User: Which surface of this Streptomycetaceae STAS domain-containing protein does the antibody Fv cover?

Target: MTPDPYPPPELTLTVQAADARTLRLAIHGYLDYDTSSEFTPAVDEVLDAHAERHGPVLRHLHLDWTDLTAFDSSGLSALLALRRHTHPAGITLHLHHQPTYFSRLVEVTGVMGHLTQHAHGTGSPEAALP

Starting Fv: VH: QVQLVQSGAEVKKPGASVKVSCKASGYTFTDSEIHWVRQAPGQGLEWMGYIYAGDGYTNYHQNFKDRVTMTRDTSISTAYMELSRLRSDDTAVYYCARGSTEFETYSGFDPWGQGTTVTVSS VL: DIVMSQSPSSLSASVGDRVTITCKSSQSLLLKYIIKNYLAWYQQKPGKSPKLLIYWADKLESGVPDRFSGSGSGTDFTLTISSLQPEDFATYYCQQDFRRITFGQGTKLEIK

Folding the sequences together gives this model.
Amino acid sequence: MTPDPYPPPELTLTVQAADARTLRLAIHGYLDYDTSSEFTPAVDEVLDAHAERHGPVLRHLHLDWTDLTAFDSSGLSALLALRRHTHPAGITLHLHHQPTYFSRLVEVTGVMGHLTQHAHGTGSPEAALP
Amino acid sequence: QVQLVQSGAEVKKPGASVKVSCKASGYTFTDSEIHWVRQAPGQGLEWMGYIYAGDGYTNYHQNFKDRVTMTRDTSISTAYMELSRLRSDDTAVYYCARGSTEFETYSGFDPWGQGTTVTVSS
Amino acid sequence: DIVMSQSPSSLSASVGDRVTITCKSSQSLLLKYIIKNYLAWYQQKPGKSPKLLIYWADKLESGVPDRFSGSGSGTDFTLTISSLQPEDFATYYCQQDFRRITFGQGTKLEIK
Repeated sequence: MTPDPYPPPELTLTVQAADARTLRLAIHGYLDYDTSSEFTPAVDEVLDAHAERHGPVLRHLHLDWTDLTAFDSSGLSALLALRRHTHPAGITLHLHHQPTYFSRLVEVTGVMGHLTQHAHGTGSPEAALP
Repeated sequence: QVQLVQSGAEVKKPGASVKVSCKASGYTFTDSEIHWVRQAPGQGLEWMGYIYAGDGYTNYHQNFKDRVTMTRDTSISTAYMELSRLRSDDTAVYYCARGSTEFETYSGFDPWGQGTTVTVSS
Repeated sequence: DIVMSQSPSSLSASVGDRVTITCKSSQSLLLKYIIKNYLAWYQQKPGKSPKLLIYWADKLESGVPDRFSGSGSGTDFTLTISSLQPEDFATYYCQQDFRRITFGQGTKLEIK
């Protein structure tokens, strides 16, 4: 029996770029009912490592969806859960290279503006407006 | 092209302070971290901390936190590291080095300055 | 802090030899869902600053000869020089860039 290649994880993340203020992640594989419970914890581990390396100063998290192969309403719920963690921490989400099926789901639910809303730094007043 | 040029060698007595400069060129200074690393004679590399050139945020290793100050002057693209209350075991070469930028990622530093020798002797 | 242990501390070799230097971290440099390791290798010649050779454990920096290669994952990493050249006699350091930056203690490569 030939050894099987080790199968890739159904969900993987790649750091494409990082500095103190900006982290760019590529999302590979599936973000759906099978993997959605693992997405936010996985990103949180990356955010924790970044904070330990740089301090708690991240402002921008860029998510690159070029290599996404599946996405459903469970995946969208996981992305919304991530936003609930990142926005109070002053981290703005940016979405890039979304496949059409991703964009359609986000459009139908109307949450793109909510997901990518600019996040003020920690300690910003809730009602701060110009 | 991209380079970091450091100030010249320093000789200090115990208890004094030293301030080393690191002038950046060939890239957008405010988009990067500048890390400081020292190397005692015959020894390895020791990370001291960094400054983010854009806003001046600093993160110091706890071994240096009470003695080191990192600053920068964005008008001349220059970072500074000041180490106070010098001891003889602070004798080392002090390097500045550029960390990753938002446009190009490394799991390391590139480039490094040429190093600044600081000698602390009575 | 994550401890980076290099082996050997020093090494004597001849031009043309294949050289292997190892680096072991006290913690994994690979997150569960991340497929890249936060590890770099540097070359340092006497009186000079370190030069980045390898990033992400196995990616060759621009301008570095392809006789250099990096491998490994998690906690165990290797720098290999496939056919040693006279200009390769130097001290080599590994560095983790996963958490707060730390370096290995170095490996001195000398002419036999």

Model: It covers a strand near the N-terminus, a neighbouring helix and the adjoining loops. The structures and the direction of every binding change come from computation, with no measurement to confirm them. Numbering is sequential along each chain.

User: What happens with heavy-chain S100K and T101N?

Model: Both original residues graze target Ala18 and Asp19, and Thr101 also brushes Ala17. Predicted affinity falls, so the starting Fv remains the template, the best design so far and the basis for the next variant. With no reliable pose for the pair, the cause is unclear.

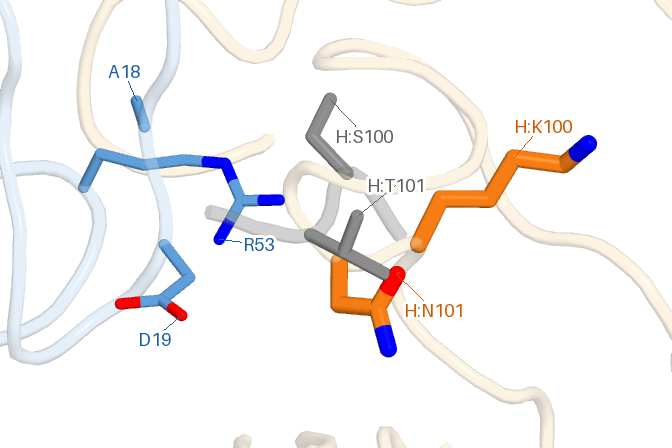
Heavy-chain S100K and T101N near target Ala18, Asp19 and Arg53, with old side chains gray, new ones orange and target residues blue. In every panel, a dashed line is a polar contact in that particular model; the text goes by what most predictions agree on, which may be fewer bonds.

User: And heavy-chain Y57K with light-chain R99Y?

Model: Tyr57 rests against target Val57, while Arg99 touches Ala49 and forms a salt bridge with Glu52. The swaps lower predicted affinity. The new side chains cannot be placed with confidence, but losing either the aromatic packing or the charge pair could be responsible.

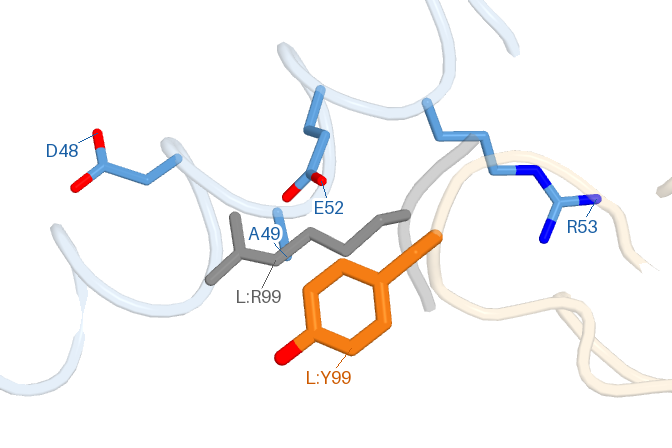
Light-chain R99Y beside target Asp48, Ala49, Glu52 and Arg53.

User: What about light-chain K32H and Y33I?

Model: Lys32 only skims target Glu45. Tyr33 lies against Leu13, Glu38 and Ala42, hydrogen-bonds to Glu38 and pairs backbones with Leu13. Predicted affinity falls, and the pose is uncertain. Isoleucine's side chain cannot hydrogen-bond, which may contribute.

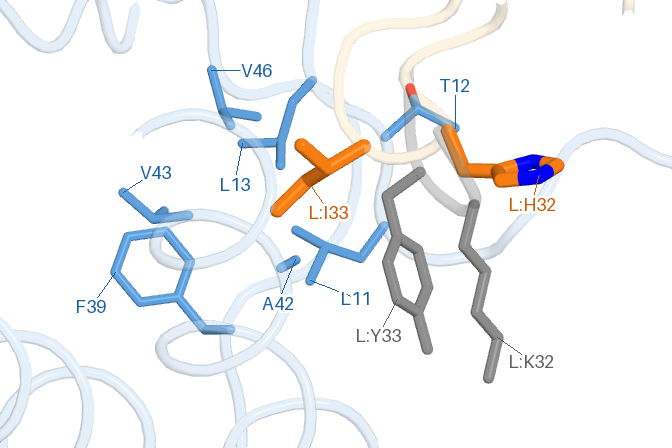
Light-chain K32H and Y33I, overlaid on the template's pose near target Leu13, Ala42 and Val46.

User: How does light-chain R99H fare alone?

Model: It replaces the arginine that meets target Ala49 and Glu52, and predicted affinity falls. No dependable pose emerges, but histidine, like tyrosine, lacks arginine's steady positive charge, suggesting that the Glu52 salt bridge matters.

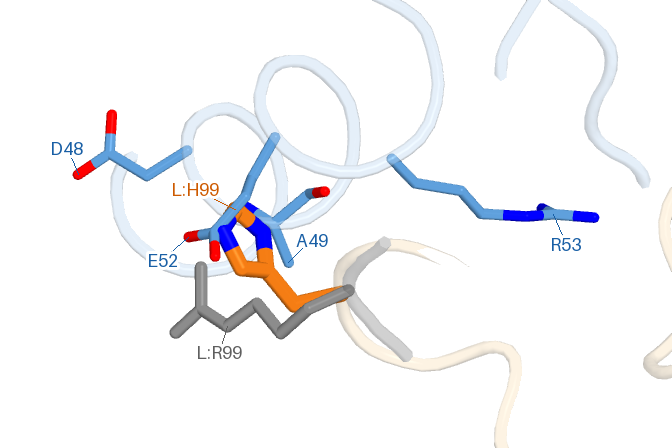
Light-chain R99H, overlaid on the template's pose near target Ala49 and Glu52.

User: What do light-chain Y33N and F98R do?

Model: Tyr33 spans target Leu13, Glu38 and Ala42, and Phe98 leans on Ala49. Predicted affinity drops. Asparagine may be too small to bridge strand and helix, though the geometry is unresolved and neither swap is isolated.

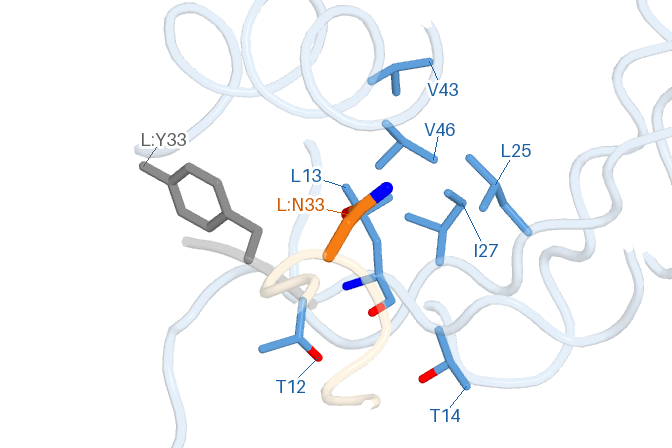
Light-chain Y33N, overlaid on the template's pose near target Thr12, Leu13 and Thr14.

User: And light-chain Y33R with I35S?

Model: Tyr33 has those same contacts, and Ile35 sits against target Thr12. This variant's predicted affinity falls, leaving the template unchanged. There is no trustworthy pose, but both swaps give up hydrophobic surface, a plausible cost.

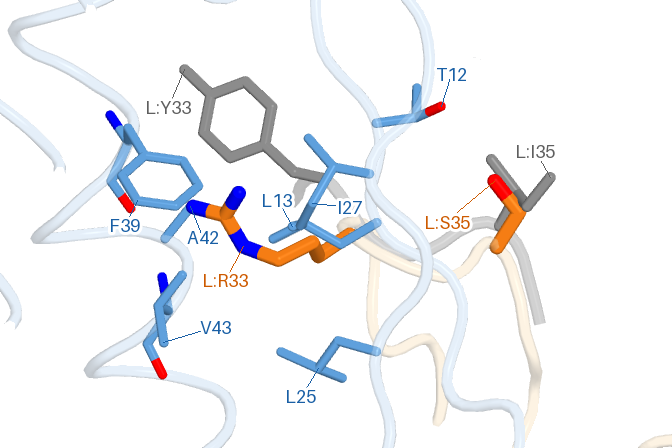
Light-chain Y33R and I35S, overlaid on the template's pose near target Thr12, Leu13 and Ala42.

User: What about heavy-chain T105P?

Model: Thr105, in CDR-H3, contacts Ala17 on the target strand. Predicted affinity rises sharply, and this variant becomes the template. Proline covers Val15, Gln16 and Ala17, so its compact ring probably fits the strand better, and it may also stiffen the loop. Elsewhere, heavy-chain Tyr57 and Asn59 gain contacts with target His54, while light-chain Asp97 loses its salt bridge to Arg53.

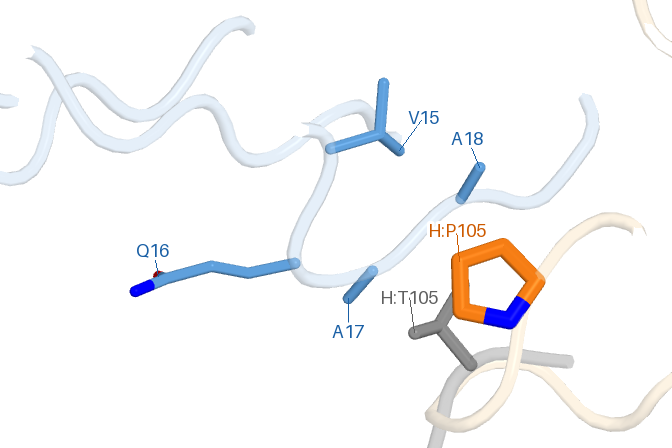
Heavy-chain T105P beside target Val15, Gln16, Ala17 and Ala18.

User: How do heavy-chain D55F and light-chain Y33H compare with that?

Model: Asp55 forms a salt bridge with target Arg21, and Tyr33 now touches Leu11 alongside its earlier partners. Predicted affinity falls. Histidine keeps the tyrosine's contacts and adds a hydrogen bond to the Leu11 backbone, whereas phenylalanine merely rests on Arg21. The lost charge pair is a likely cause, although the smaller ring at light-chain 33 could also matter.

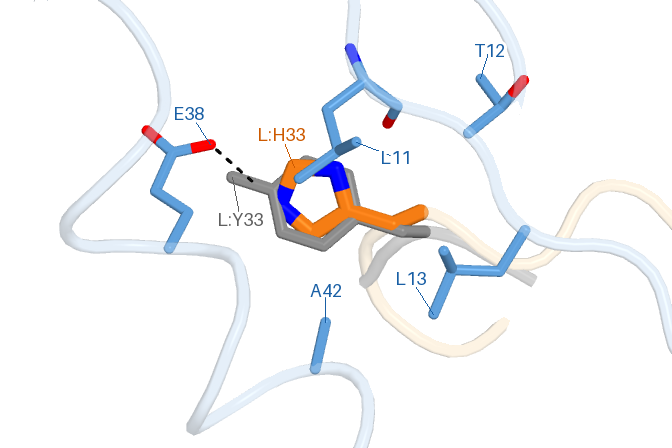
Light-chain Y33H among target Leu11, Leu13, Glu38 and Ala42.

User: What comes of light-chain I35R and F98R?

Model: Ile35 touches target Thr12, and Phe98 touches Ala49. Predicted affinity rises, and both swaps enter the template. The arginines preserve those contacts and add salt bridges, Arg35 to Glu10 and Arg98 to Glu52. Long, positive side chains seem to suit these acidic patches, but the credit cannot be divided. The earlier loss with F98R may therefore reflect its partner, Y33N.

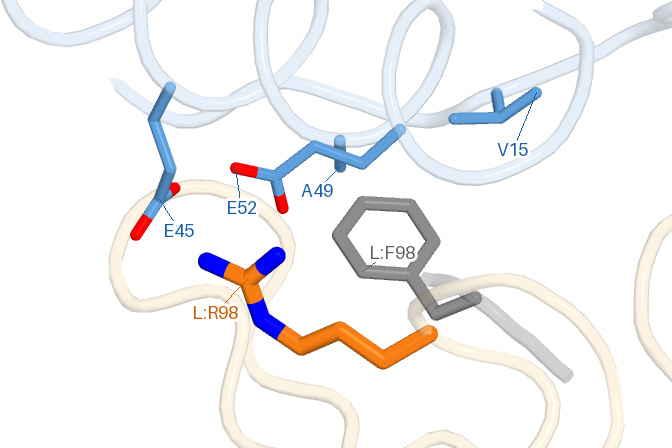
Light-chain F98R near target Glu45, Ala49 and Glu52.

User: And heavy-chain E102L with P105I?

Model: Glu102 grazes target Gln16 and Ala17, while Pro105 lies along Val15 through Ala18. Together the swaps reduce predicted affinity. Leucine makes only glancing contacts, and isoleucine misses Gln16. Heavy-chain Tyr106 also loses Ala18 and His54, and light-chain Arg98 its bridge to Glu52, perhaps because proline was holding CDR-H3 in a favorable shape.

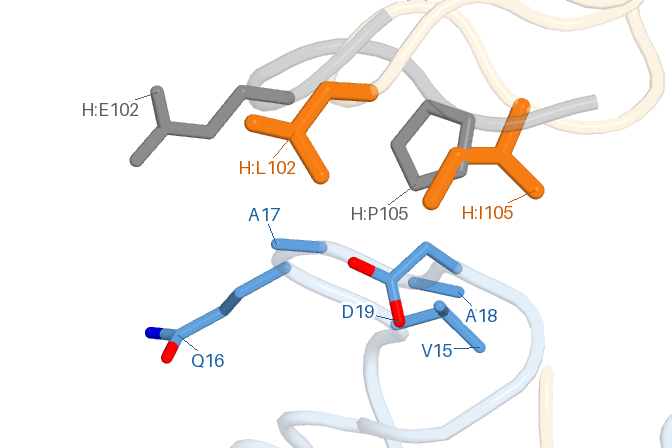
Heavy-chain E102L and P105I along target Val15 through Asp19.

User: What about heavy-chain F103H and light-chain I34V?

Model: Phe103 hardly reaches target Gln16, while Ile34 contacts Leu13, Thr14, Val15 and Val46. Predicted affinity rises, so the template takes both. Histidine stays peripheral and valine keeps only Val15, while light-chain Leu31 gains Ala49. A smaller side chain might let CDR-L1 settle against the helix, but the contacts do not clearly explain the gain.

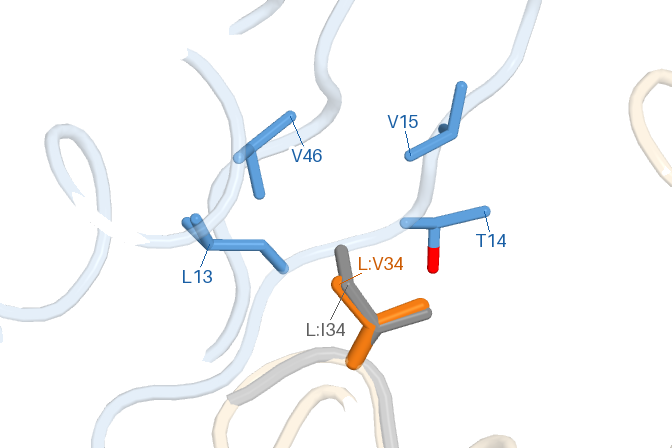
Light-chain I34V beside target Leu13, Thr14, Val15 and Val46.

User: How do heavy-chain Y106F and light-chain D97F fare?

Model: Tyr106 presses against target Ala18 and Arg53 and hydrogen-bonds to His54. In this template, Asp97 again forms a salt bridge with Arg53. Predicted affinity falls steeply. Phe106 retains the packing and adds Val15 but loses the hydrogen bond, and Phe97 only brushes Arg53. This end of the helix appears to need polar partners, though either loss could dominate.

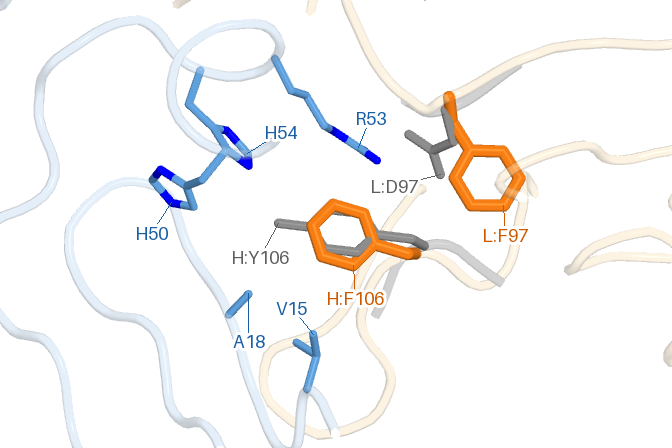
Heavy-chain Y106F and light-chain D97F around target Ala18, Arg53 and His54.

User: And heavy-chain Y52A with light-chain K32R?

Model: Tyr52 rests on target Asp19, and Lys32 hydrogen-bonds to Glu45 through its own backbone. Predicted affinity holds about level, and the template stays. Arginine keeps that backbone bond, while alanine has no lasting contact. Light-chain Arg35 also loses its bridge to Glu10. Those contacts may be dispensable, or offset by new packing of light-chain Tyr33 on target Pro9 and light-chain Ile101 on Arg53.

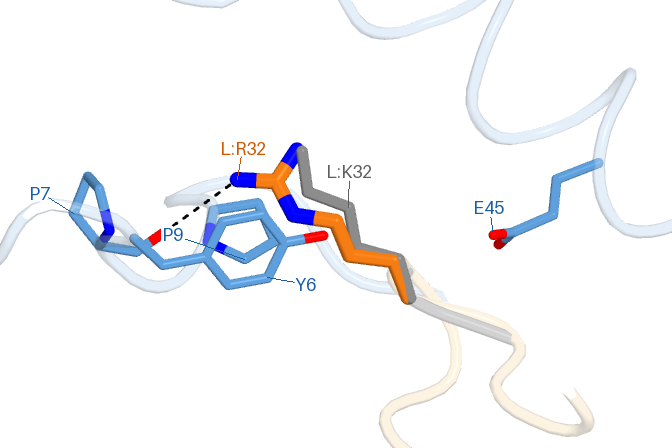
Light-chain K32R with target Tyr6, Pro7, Pro9 and Glu45.

User: What does light-chain L31R do?

Model: Leu31 nestles against Glu45, Val46 and Ala49 on the target helix. There is a large fall in predicted affinity. Arginine keeps only Glu45, without forming a salt bridge, and heavy-chain Tyr57 loses Ala20 and Val57. The patch probably needs a hydrophobic side chain despite the acid beside it.

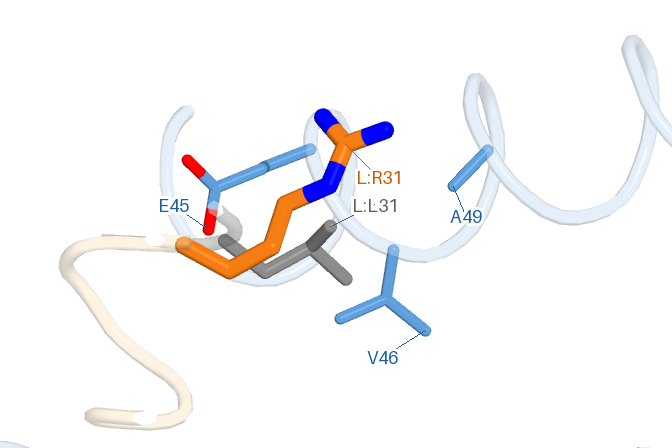
Light-chain L31R beside target Glu45, Val46 and Ala49.

User: What about heavy-chain H103Y and light-chain R98Y?

Model: His103 skims target Gln16, while Arg98 touches Ala49 and pairs with Glu52. Predicted affinity falls a long way. Tyr103 remains marginal, and Tyr98 keeps Ala49 but has no salt bridge. Both positions return to large, uncharged rings, and the missing charge is the more evident explanation, though it is not isolated.

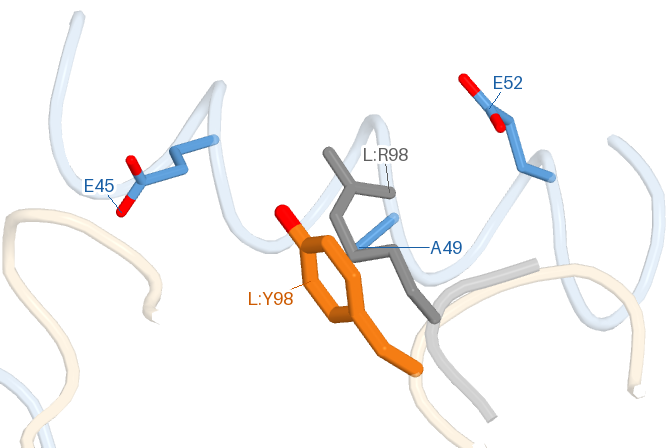
Light-chain R98Y near target Glu45, Ala49 and Glu52.

User: Which design comes out best overall?

Model: The template carrying heavy-chain F103H and T105P with light-chain I34V, I35R and F98R. Its predicted affinity is far above that of the starting Fv, and its interface is modelled with confidence.

Its sequence: VH: QVQLVQSGAEVKKPGASVKVSCKASGYTFTDSEIHWVRQAPGQGLEWMGYIYAGDGYTNYHQNFKDRVTMTRDTSISTAYMELSRLRSDDTAVYYCARGSTEHEPYSGFDPWGQGTTVTVSS VL: DIVMSQSPSSLSASVGDRVTITCKSSQSLLLKYVRKNYLAWYQQKPGKSPKLLIYWADKLESGVPDRFSGSGSGTDFTLTISSLQPEDFATYYCQQDRRRITFGQGTKLEIK

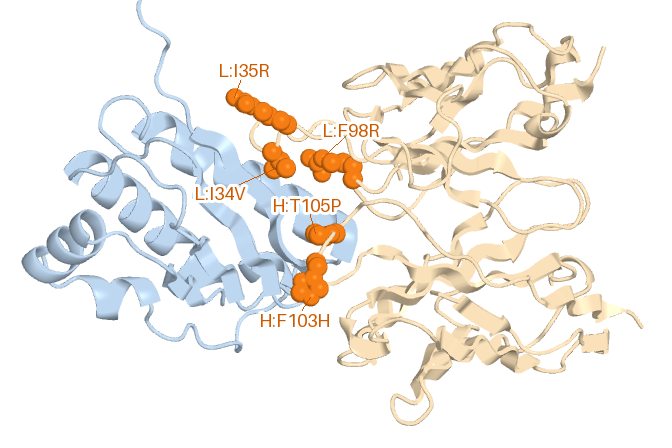
The whole final complex, with the target pale blue, the binder pale orange and side chains that differ from the start as orange spheres.

User: So what does this target want from a binder?

Model: The predictions favor close nonpolar packing flanked by polar partners. Single swaps give the clearest evidence: proline at heavy-chain 105 against the target strand, leucine at light-chain 31 on target Val46 and Ala49, and arginine at light-chain 99 facing Glu52.

Paired swaps suggest keeping light-chain Tyr33 between strand and helix, light-chain Arg98 by target Glu52, light-chain Asp97 by Arg53, and the hydroxyl of heavy-chain Tyr106 by His54. Light-chain Val34 and Arg35 and heavy-chain His103 accompany predicted gains, but their individual worth is uncertain.

The predictions argue against putting arginine on the helix's hydrophobic patch, replacing the CDR-H3 proline, or trading charged and hydrogen-bonding side chains for rings that only pack.